# Matching a minibinder to the surface of a bacterial prolyl isomerase

A protein surface that mixes nonpolar side chains, charges and exposed backbone poses a problem of compensation: a partner must displace water from the oily patches while replacing the hydrogen bonds of any polar group it buries. The target here, a bacterial peptidyl-prolyl cis-trans isomerase, presents such a surface to an 80-residue minibinder. All structures and binding outcomes described are computed predictions, and none comes from an experiment.

Target sequence: MSNEGKKVRAHYRGTLDDGTQFDCSYDRGEPIEFVAGAGQMIKGFDAAVLDMAVGEKRTVHIPAAEAYGERSEDMILFFPADQVPDFEKIEVGMKLFLQGPGGMPVPVSVCEVTPEGVKLDANHELAGKDLNFDIELVEVLD

Starting binder sequence: MEELFRRIMRQVRREYGLTPREARAVARRFYRLARRDLREYGFLLSPRAAEEYYLFMGRLLAILYFAEEEPEKIRLYARQ

Computed backbone of the complex, before any changes:
Amino acid sequence: MSNEGKKVRAHYRGTLDDGTQFDCSYDRGEPIEFVAGAGQMIKGFDAAVLDMAVGEKRTVHIPAAEAYGERSEDMILFFPADQVPDFEKIEVGMKLFLQGPGGMPVPVSVCEVTPEGVKLDANHELAGKDLNFDIELVEVLD
Amino acid sequence: MEELFRRIMRQVRREYGLTPREARAVARRFYRLARRDLREYGFLLSPRAAEEYYLFMGRLLAILYFAEEEPEKIRLYARQ
Repeated sequence: MSNEGKKVRAHYRGTLDDGTQFDCSYDRGEPIEFVAGAGQMIKGFDAAVLDMAVGEKRTVHIPAAEAYGERSEDMILFFPADQVPDFEKIEVGMKLFLQGPGGMPVPVSVCEVTPEGVKLDANHELAGKDLNFDIELVEVLD
Repeated sequence: MEELFRRIMRQVRREYGLTPREARAVARRFYRLARRDLREYGFLLSPRAAEEYYLFMGRLLAILYFAEEEPEKIRLYARQ
């Protein structure tokens, strides 16, 4: 018996392999609602709800490639030293912002410092990280 | 999701004051990467998380456009 094509309501807690929570429907006070099997959720999550019973709890592990993706060298930016304010104070691990001619600044992290400049990592903070979801199927709507 | 992607690109265009040429360049790259991520990784679990993820992608691609084409318009600073 499959829930495919049915609207479902599910609670979840998303954690990294080190236990860090990155998302949690319980903290928002209501389950997420979606159509099971319709590709509205991460594939591993979506697949799990297809054969869950109402009230069932299940944990799924989702590899980075199926989540926020692997970290990409395309998202590593180089800035020459003369374009970095207070370059002498820059250290690996610092969190900085890139500001364009307008718009919201984009957070980046310093991943390399050399006399020539800095490399900034703009990958999503969850890129390269496997995800774990504790899923509770609350309701299947006809 | 195509509605979300279009909304995001409208927001990014306005936020960064992109000219029509700049907006086309950023949008082309955004739609390609966003659609790839949707096909390969699916949606993020919550609508808020999905919006945050793709909005971040759009903003980053706008910044990358300036970093590659007009680096004098990019400023780097610490806020931590």

Each trial mutates the binder and is compared with the reference, the best design so far, which is initially the starting sequence.

## Trial 1: Lys73 to Arg

Lys73, in the loop after the binder's third helix, rests against target Pro101. With Arg, the design ranks about the same, and the reference stays. Arg meets the same proline, suggesting that either long side chain serves.

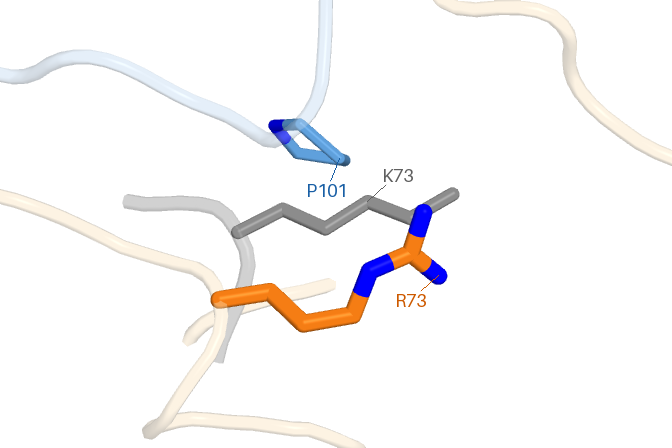
Lys73 to Arg beside target Pro101, with the old side chain gray, the new one orange and target residues blue. Each close-up shows one of several predicted models, with close polar atoms joined by dashes; a bond that most other predictions lack is treated as absent in the text.

## Trial 2: Ile74 to Val

In the same loop, Ile74 touches target Phe79. The Val variant ranks better and becomes the reference. Val keeps that contact, while binder Met57 gains one with target Met75. The smaller side chain may let the surfaces settle together differently.

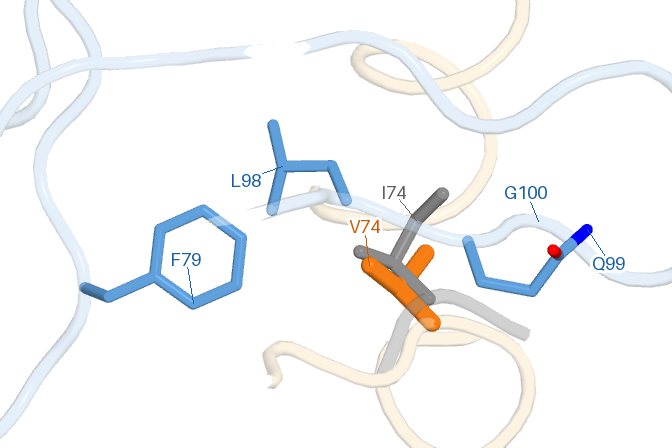
Ile74 to Val, with target Phe79, Leu98, Gln99 and Gly100.

## Trial 3: Phe56 to His

Phe56, on the third helix, lies against target Val106, Pro107 and Ala122. Mutation to His is expected to enhance affinity and is carried forward. His forms a hydrogen bond to the backbone of Ala122, so the likely advantage is a ring that can satisfy a polar group, as phenyl cannot.

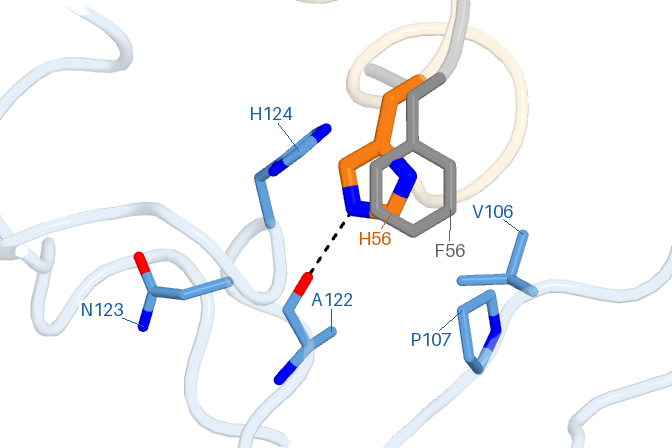
Phe56 to His, with target Val106, Pro107, Ala122, Asn123 and His124.

## Trial 4: Phe43 to Met, Glu52 to Asp, Ile63 to Ala

Loop residue Phe43 grazes target Tyr68. On the third helix, Glu52 has no persistent partner, and Ile63 meets target Leu98 and Val106. The triple mutant ranks worse and is set aside. Met43 reaches target Gln40, Asp52 remains unpaired, and Ala63 retains only Leu98. Lost nonpolar packing at position 63 is a plausible cause, although the three effects cannot be separated.

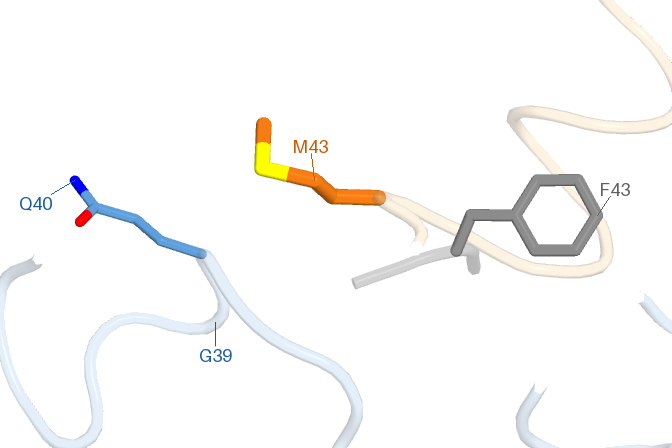
Phe43 to Met near target Gly39 and Gln40, with the old binder superimposed on the new pose.

## Trial 5: Arg75 to Ala, Ala78 to Gly

Arg75, in the binder's strand, pairs through its backbone with target Gln99, while Ala78 just beyond it brushes target Lys95 and Leu96. Trimming both leaves the ranking essentially unchanged, and the reference stands. Ala75 keeps the hydrogen bond and Gly78 remains peripheral, consistent with pairing that has no need of the Arg side chain.

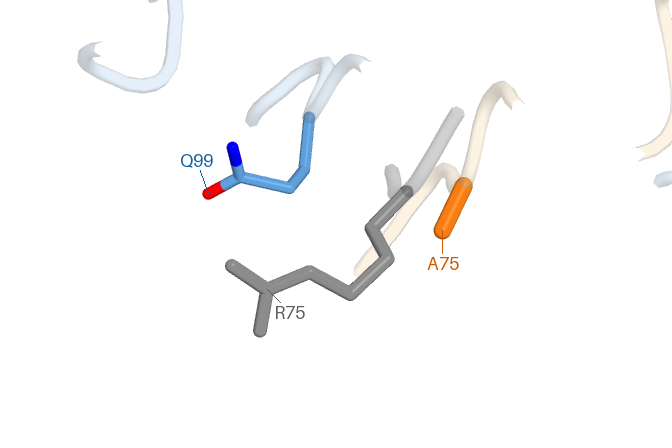
Arg75 to Ala beside target Gln99.

## Trial 6: Asp37 to Arg, Phe43 to Pro, Leu60 to Ala

Asp37, on the second helix, makes no lasting target contact. Phe43 skims target Tyr68, and Leu60, on the third helix, contacts target Met75 and Ala122. Together the mutations rank far better, and all three enter the reference.

Arg37 donates hydrogen bonds to the backbone of target Ala67 and Tyr68, Pro43 sits against target Gln40 and Met41, and Ala60 makes only glancing contacts. Binder Glu52 also gains a hydrogen bond to target His124. New polar bonds, a stiffer loop and a closer approach of the helix may all contribute, but no single mutation can take the credit.

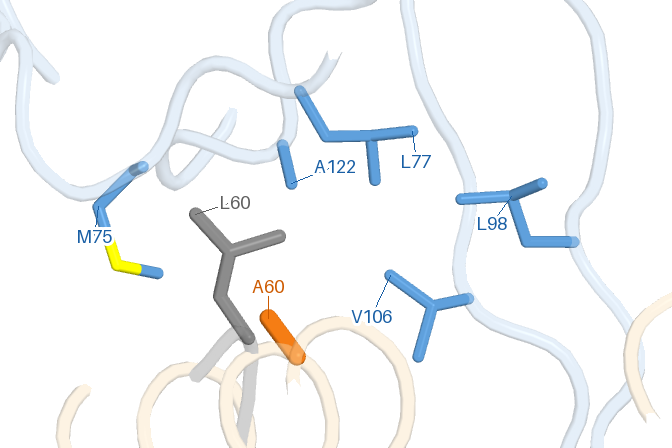
Leu60 to Ala, with target Met75, Leu77, Leu98, Val106 and Ala122.

## Trial 7: Leu33 to Lys, Tyr53 to Phe

Leu33, on the second helix, presents a hydrocarbon to target Asp74. Tyr53, on the third, lies against target Tyr68 and His124. The double mutant ranks better and is adopted. Lys33 forms a salt bridge with Asp74, as binder Arg36 loses its own, and also hydrogen-bonds to target Ser72 and touches target Met75. Phe53 keeps both ring contacts. The better charge match at position 33 is an attractive explanation, though removing the hydroxyl at 53 may also matter.

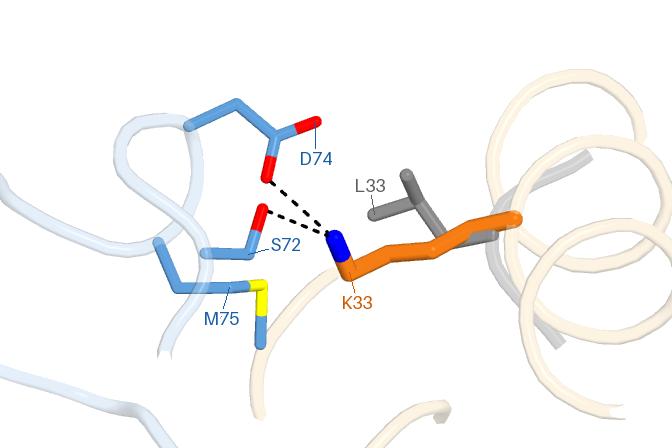
Leu33 to Lys, with target Ser72, Asp74 and Met75.

## Trial 8: Tyr77 to Ile

Strand residue Tyr77 pairs with the backbone of target Phe97 and contacts Phe97, Gln99 and Pro105. Ile leaves predicted affinity about level and is not retained. It preserves the hydrogen bond and packing with Phe97, so the ring's wider reach appears dispensable.

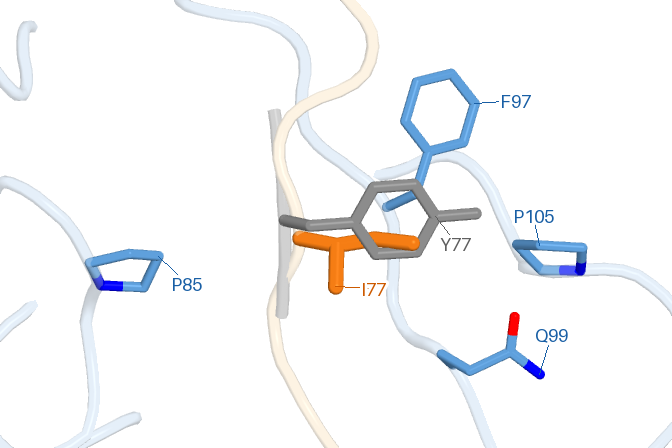
Tyr77 to Ile, with target Pro85, Phe97, Gln99 and Pro105.

## Trial 9: Leu44 to Phe

Leu44, in the loop between the second and third helices, leans on target Tyr68. Phe is expected to reduce affinity, so Leu stays. The ring touches both Ala67 and Tyr68 of the target, but binder Arg37 trades its bond to Ala67 for one to target Glu70, and binder Pro43 loses target Gln40. The added bulk probably disturbs its neighbours.

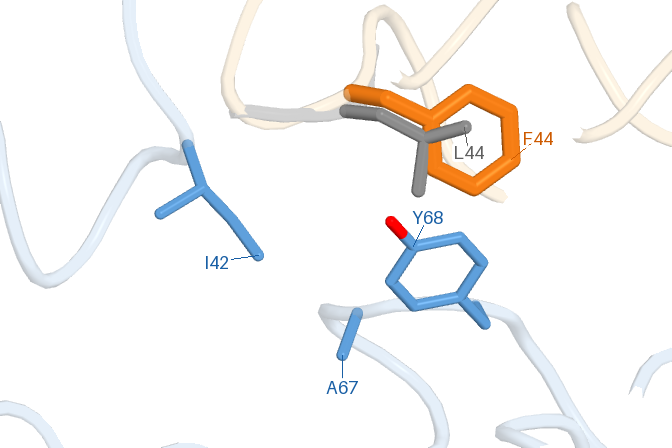
Leu44 to Phe, with target Ile42, Ala67 and Tyr68.

## Trial 10: Leu76 to Tyr

From the strand, Leu76 enters a nonpolar pocket formed by target Phe79, Val84, Pro85, Leu96, Leu98 and Leu120. The Tyr variant ranks worse and is dropped. Tyr hydrogen-bonds to the backbone of Pro85 but loses Phe79, Leu98 and Leu120. The polar bond apparently fails to repay the lost packing.

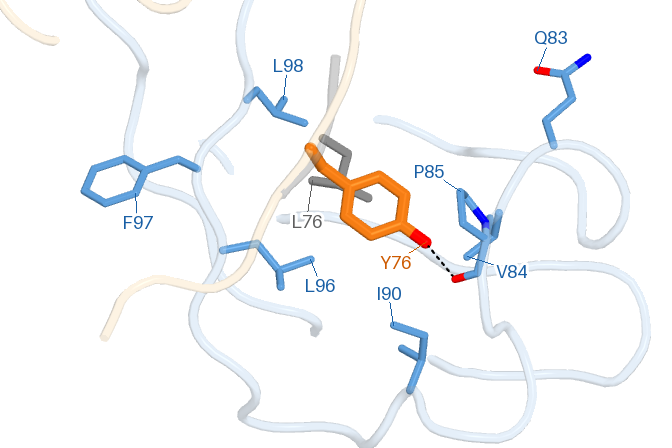
Leu76 to Tyr, with target residues including Val84, Pro85, Leu96 and Leu98.

## Trial 11: Arg48 to Lys

In the current reference, Arg48 on the third helix forms a salt bridge with target Asp23 and lies against target Arg28 despite their like charges. Lys ranks worse, leaving the reference intact. It holds no stable target contact, which suggests that the reach and flat guanidinium group of Arg matter beyond charge alone.

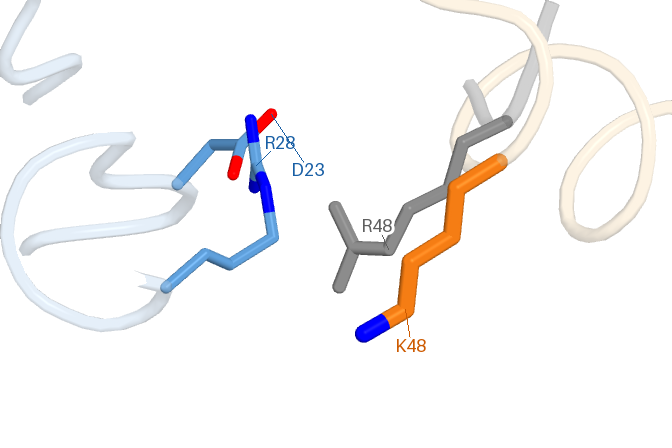
Arg48 to Lys, with target Asp23 and Arg28.

## Trial 12: Lys33 to His, Leu45 to Met, Glu52 to His

Lys33 engages target Ser72, Asp74 and Met75, and Glu52 hydrogen-bonds to target His124. Loop residue Leu45 nests among target Tyr12, Ile32, Met41, Phe45 and Phe133. The combination is expected to reduce affinity and is not kept. His33 touches Asp74 without a salt bridge, His52 scarcely reaches His124, and Met45 stays in the pocket, exchanging target Ile32 for Ile42. The lost polar bonds are a likely cause, though none of the mutations is tested alone.

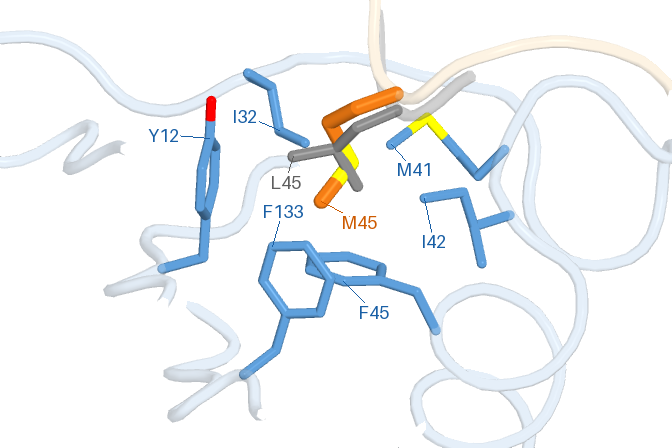
Leu45 to Met, with target Tyr12, Ile32, Met41, Ile42, Phe45 and Phe133.

## Trial 13: Pro43 to Ser

Pro43 rests on target Gln40 and Met41. With Ser the design ranks worse, and Pro remains. Ser only brushes target Ile42, and binder Leu45 loses target Ile32. Proline probably supplies both a packing surface and a backbone restraint that helps seat Leu45.

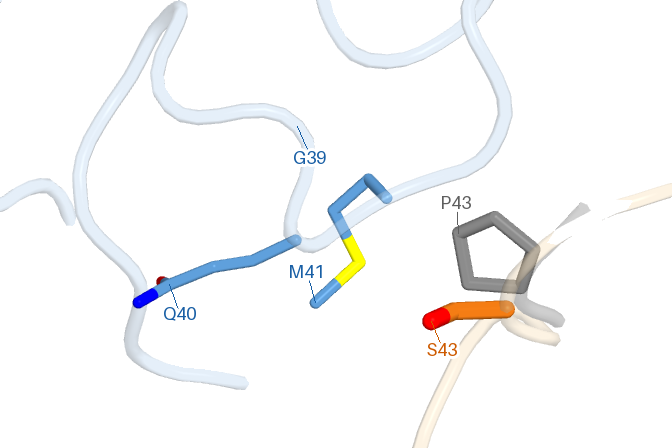
Pro43 to Ser, with target Gly39, Gln40 and Met41.

## Trial 14: Lys33 to Tyr, Leu45 to Asp, Leu76 to Trp

Lys33 pairs with target Asp74, while Leu45 and Leu76 occupy their separate nonpolar pockets. This variant ranks far worse and is discarded. Tyr33 touches Asp74 but forfeits the salt bridge. Asp45 hydrogen-bonds to target Tyr68, yet places a negative charge against target Ile42 and Phe133 and near target Asp23. Trp76 keeps the old pocket contacts and adds target Val118. Burying a carboxylate near another is probably costly, but the other mutations may share the blame.

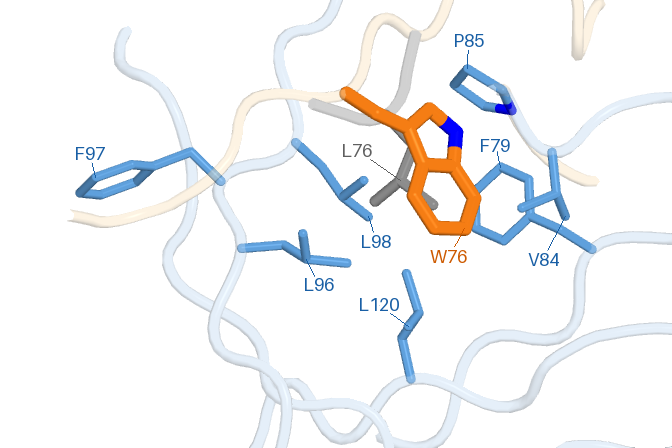
Leu76 to Trp, with target residues including Phe79, Val84, Leu96, Leu98 and Leu120.

## Trial 15: Phe66 to Ile

Phe66, late in the third helix, covers target Pro101. The ranking hardly moves with Ile, and the reference is unchanged. Ile covers the same proline, so an aromatic ring seems unnecessary here.

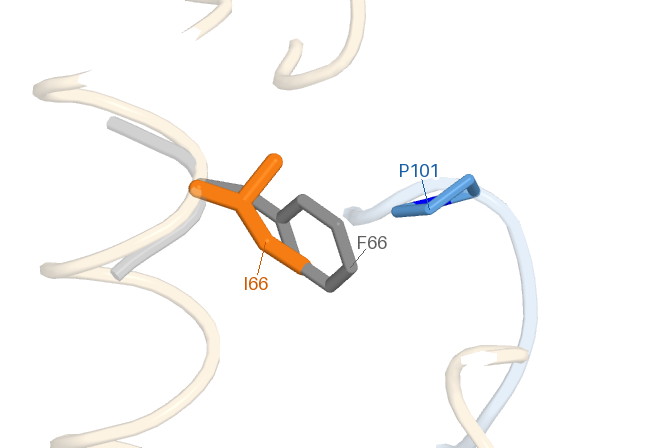
Phe66 to Ile beside target Pro101.

## Trial 16: Ile63 to Arg

Ile63 fits against target Leu98 and Val106. Arg is expected to reduce affinity greatly and is rejected. It keeps both contacts and adds hydrogen bonds to the backbone of target Leu98, Pro101, Gly102 and Met104, so its own contacts do not explain the result. Stripping water from the charge may cost more than those bonds return. Binder Leu45 and Leu76 also lose some pocket contact, hinting at a wider disturbance.

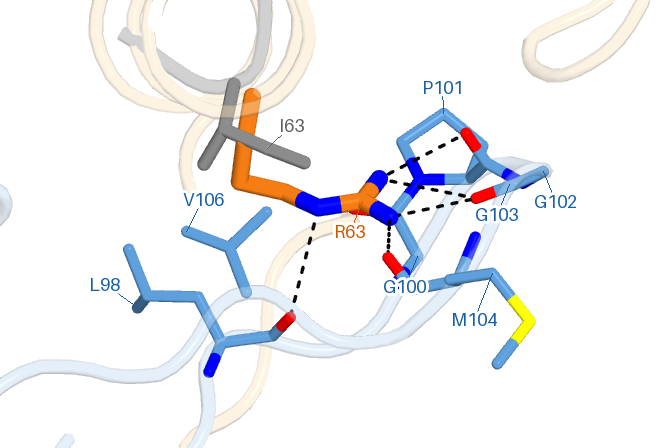
Ile63 to Arg, with target residues including Leu98, Pro101, Gly102, Met104 and Val106.

## Trial 17: Tyr41 to Val

Tyr41, toward the end of the second helix, spreads over target Ala65, Gly69 and Glu70. Val ranks about level and is not carried forward. It contacts target Glu66 and Gly69, while binder Arg37 loses its bond to target Tyr68. This target loop seems to accept more than one packing arrangement.

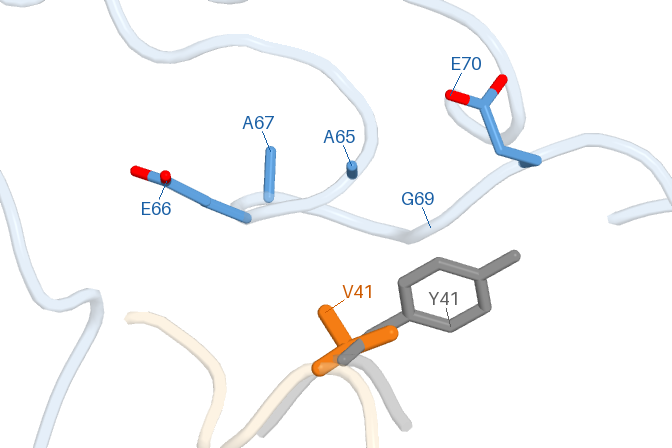
Tyr41 to Val, with target Ala65, Glu66, Ala67, Gly69 and Glu70.

## Trial 18: Leu44 to Met

Leu44 sits against the target's Tyr68. The Met variant ranks worse, so the reference holds. Met still touches Tyr68, but binder Leu45 loses target Ile32 and binder His56 loses target Pro107. Taken with the Phe variant, this suggests that leucine's compact, branched shape helps keep other contacts aligned.

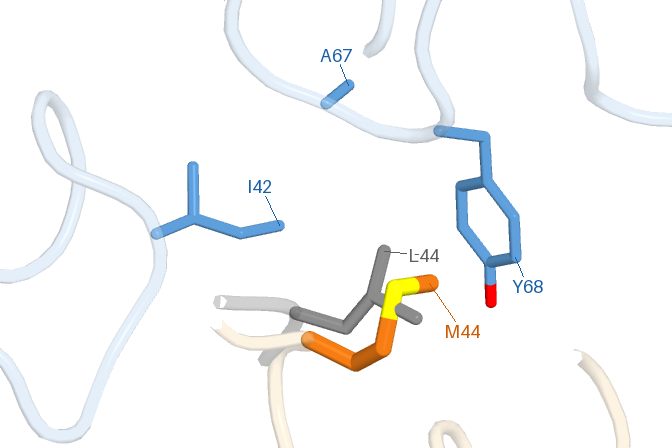
Leu44 to Met, with target Ile42, Ala67 and Tyr68.

## The resulting design

The best design overall is the reference established in trial 7, which ranks far better than the start and has a confidently predicted interface. It carries Leu33 to Lys, Asp37 to Arg, Phe43 to Pro, Tyr53 to Phe, Phe56 to His, Leu60 to Ala and Ile74 to Val.

Final binder sequence: MEELFRRIMRQVRREYGLTPREARAVARRFYRKARRRLREYGPLLSPRAAEEFYLHMGRALAILYFAEEEPEKVRLYARQ

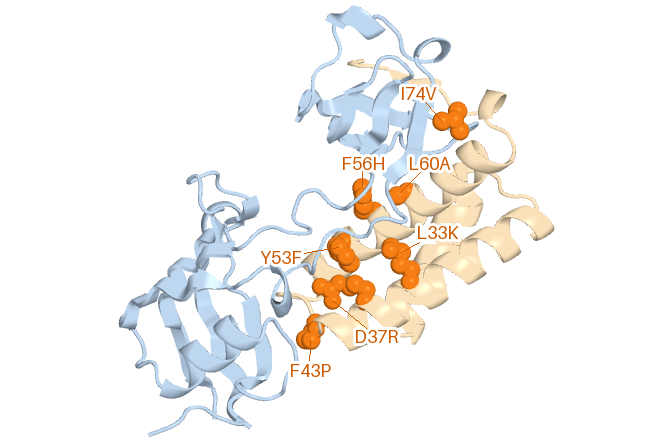
The whole final complex, with the target pale blue, the binder pale orange and side chains that differ from the start as orange spheres.

## What this target asks of a binder

The predictions favor aliphatic anchors of the proper size: Leu45 and Leu76 in the two pockets, Leu44 against target Tyr68, Ile63 against target Leu98 and Val106, and Val74 beside target Phe79. Proline at binder position 43 appears to support the anchoring loop.

Around these anchors, they favor polar side chains with specific partners. Binder His56 bonds to the target backbone, and Arg48 reaches target Asp23. Lys33 at target Asp74, Arg37 at the backbone of target Ala67 and Tyr68, and Glu52 at target His124 fit the same pattern, though their evidence, like that for binder Phe53 and Ala60, comes from combined mutations. Binder positions 75 and 77 pair through the backbone and tolerate the substitutions tried, as do positions 41, 66, 73 and 78.

The predictions disfavor Arg at 63, Tyr at 76, Phe or Met at 44, Ser at 43, Lys at 48 and probably a negative charge at 45. At the nonpolar anchors, extra hydrogen bonds are not expected to make up for a poorer hydrophobic fit.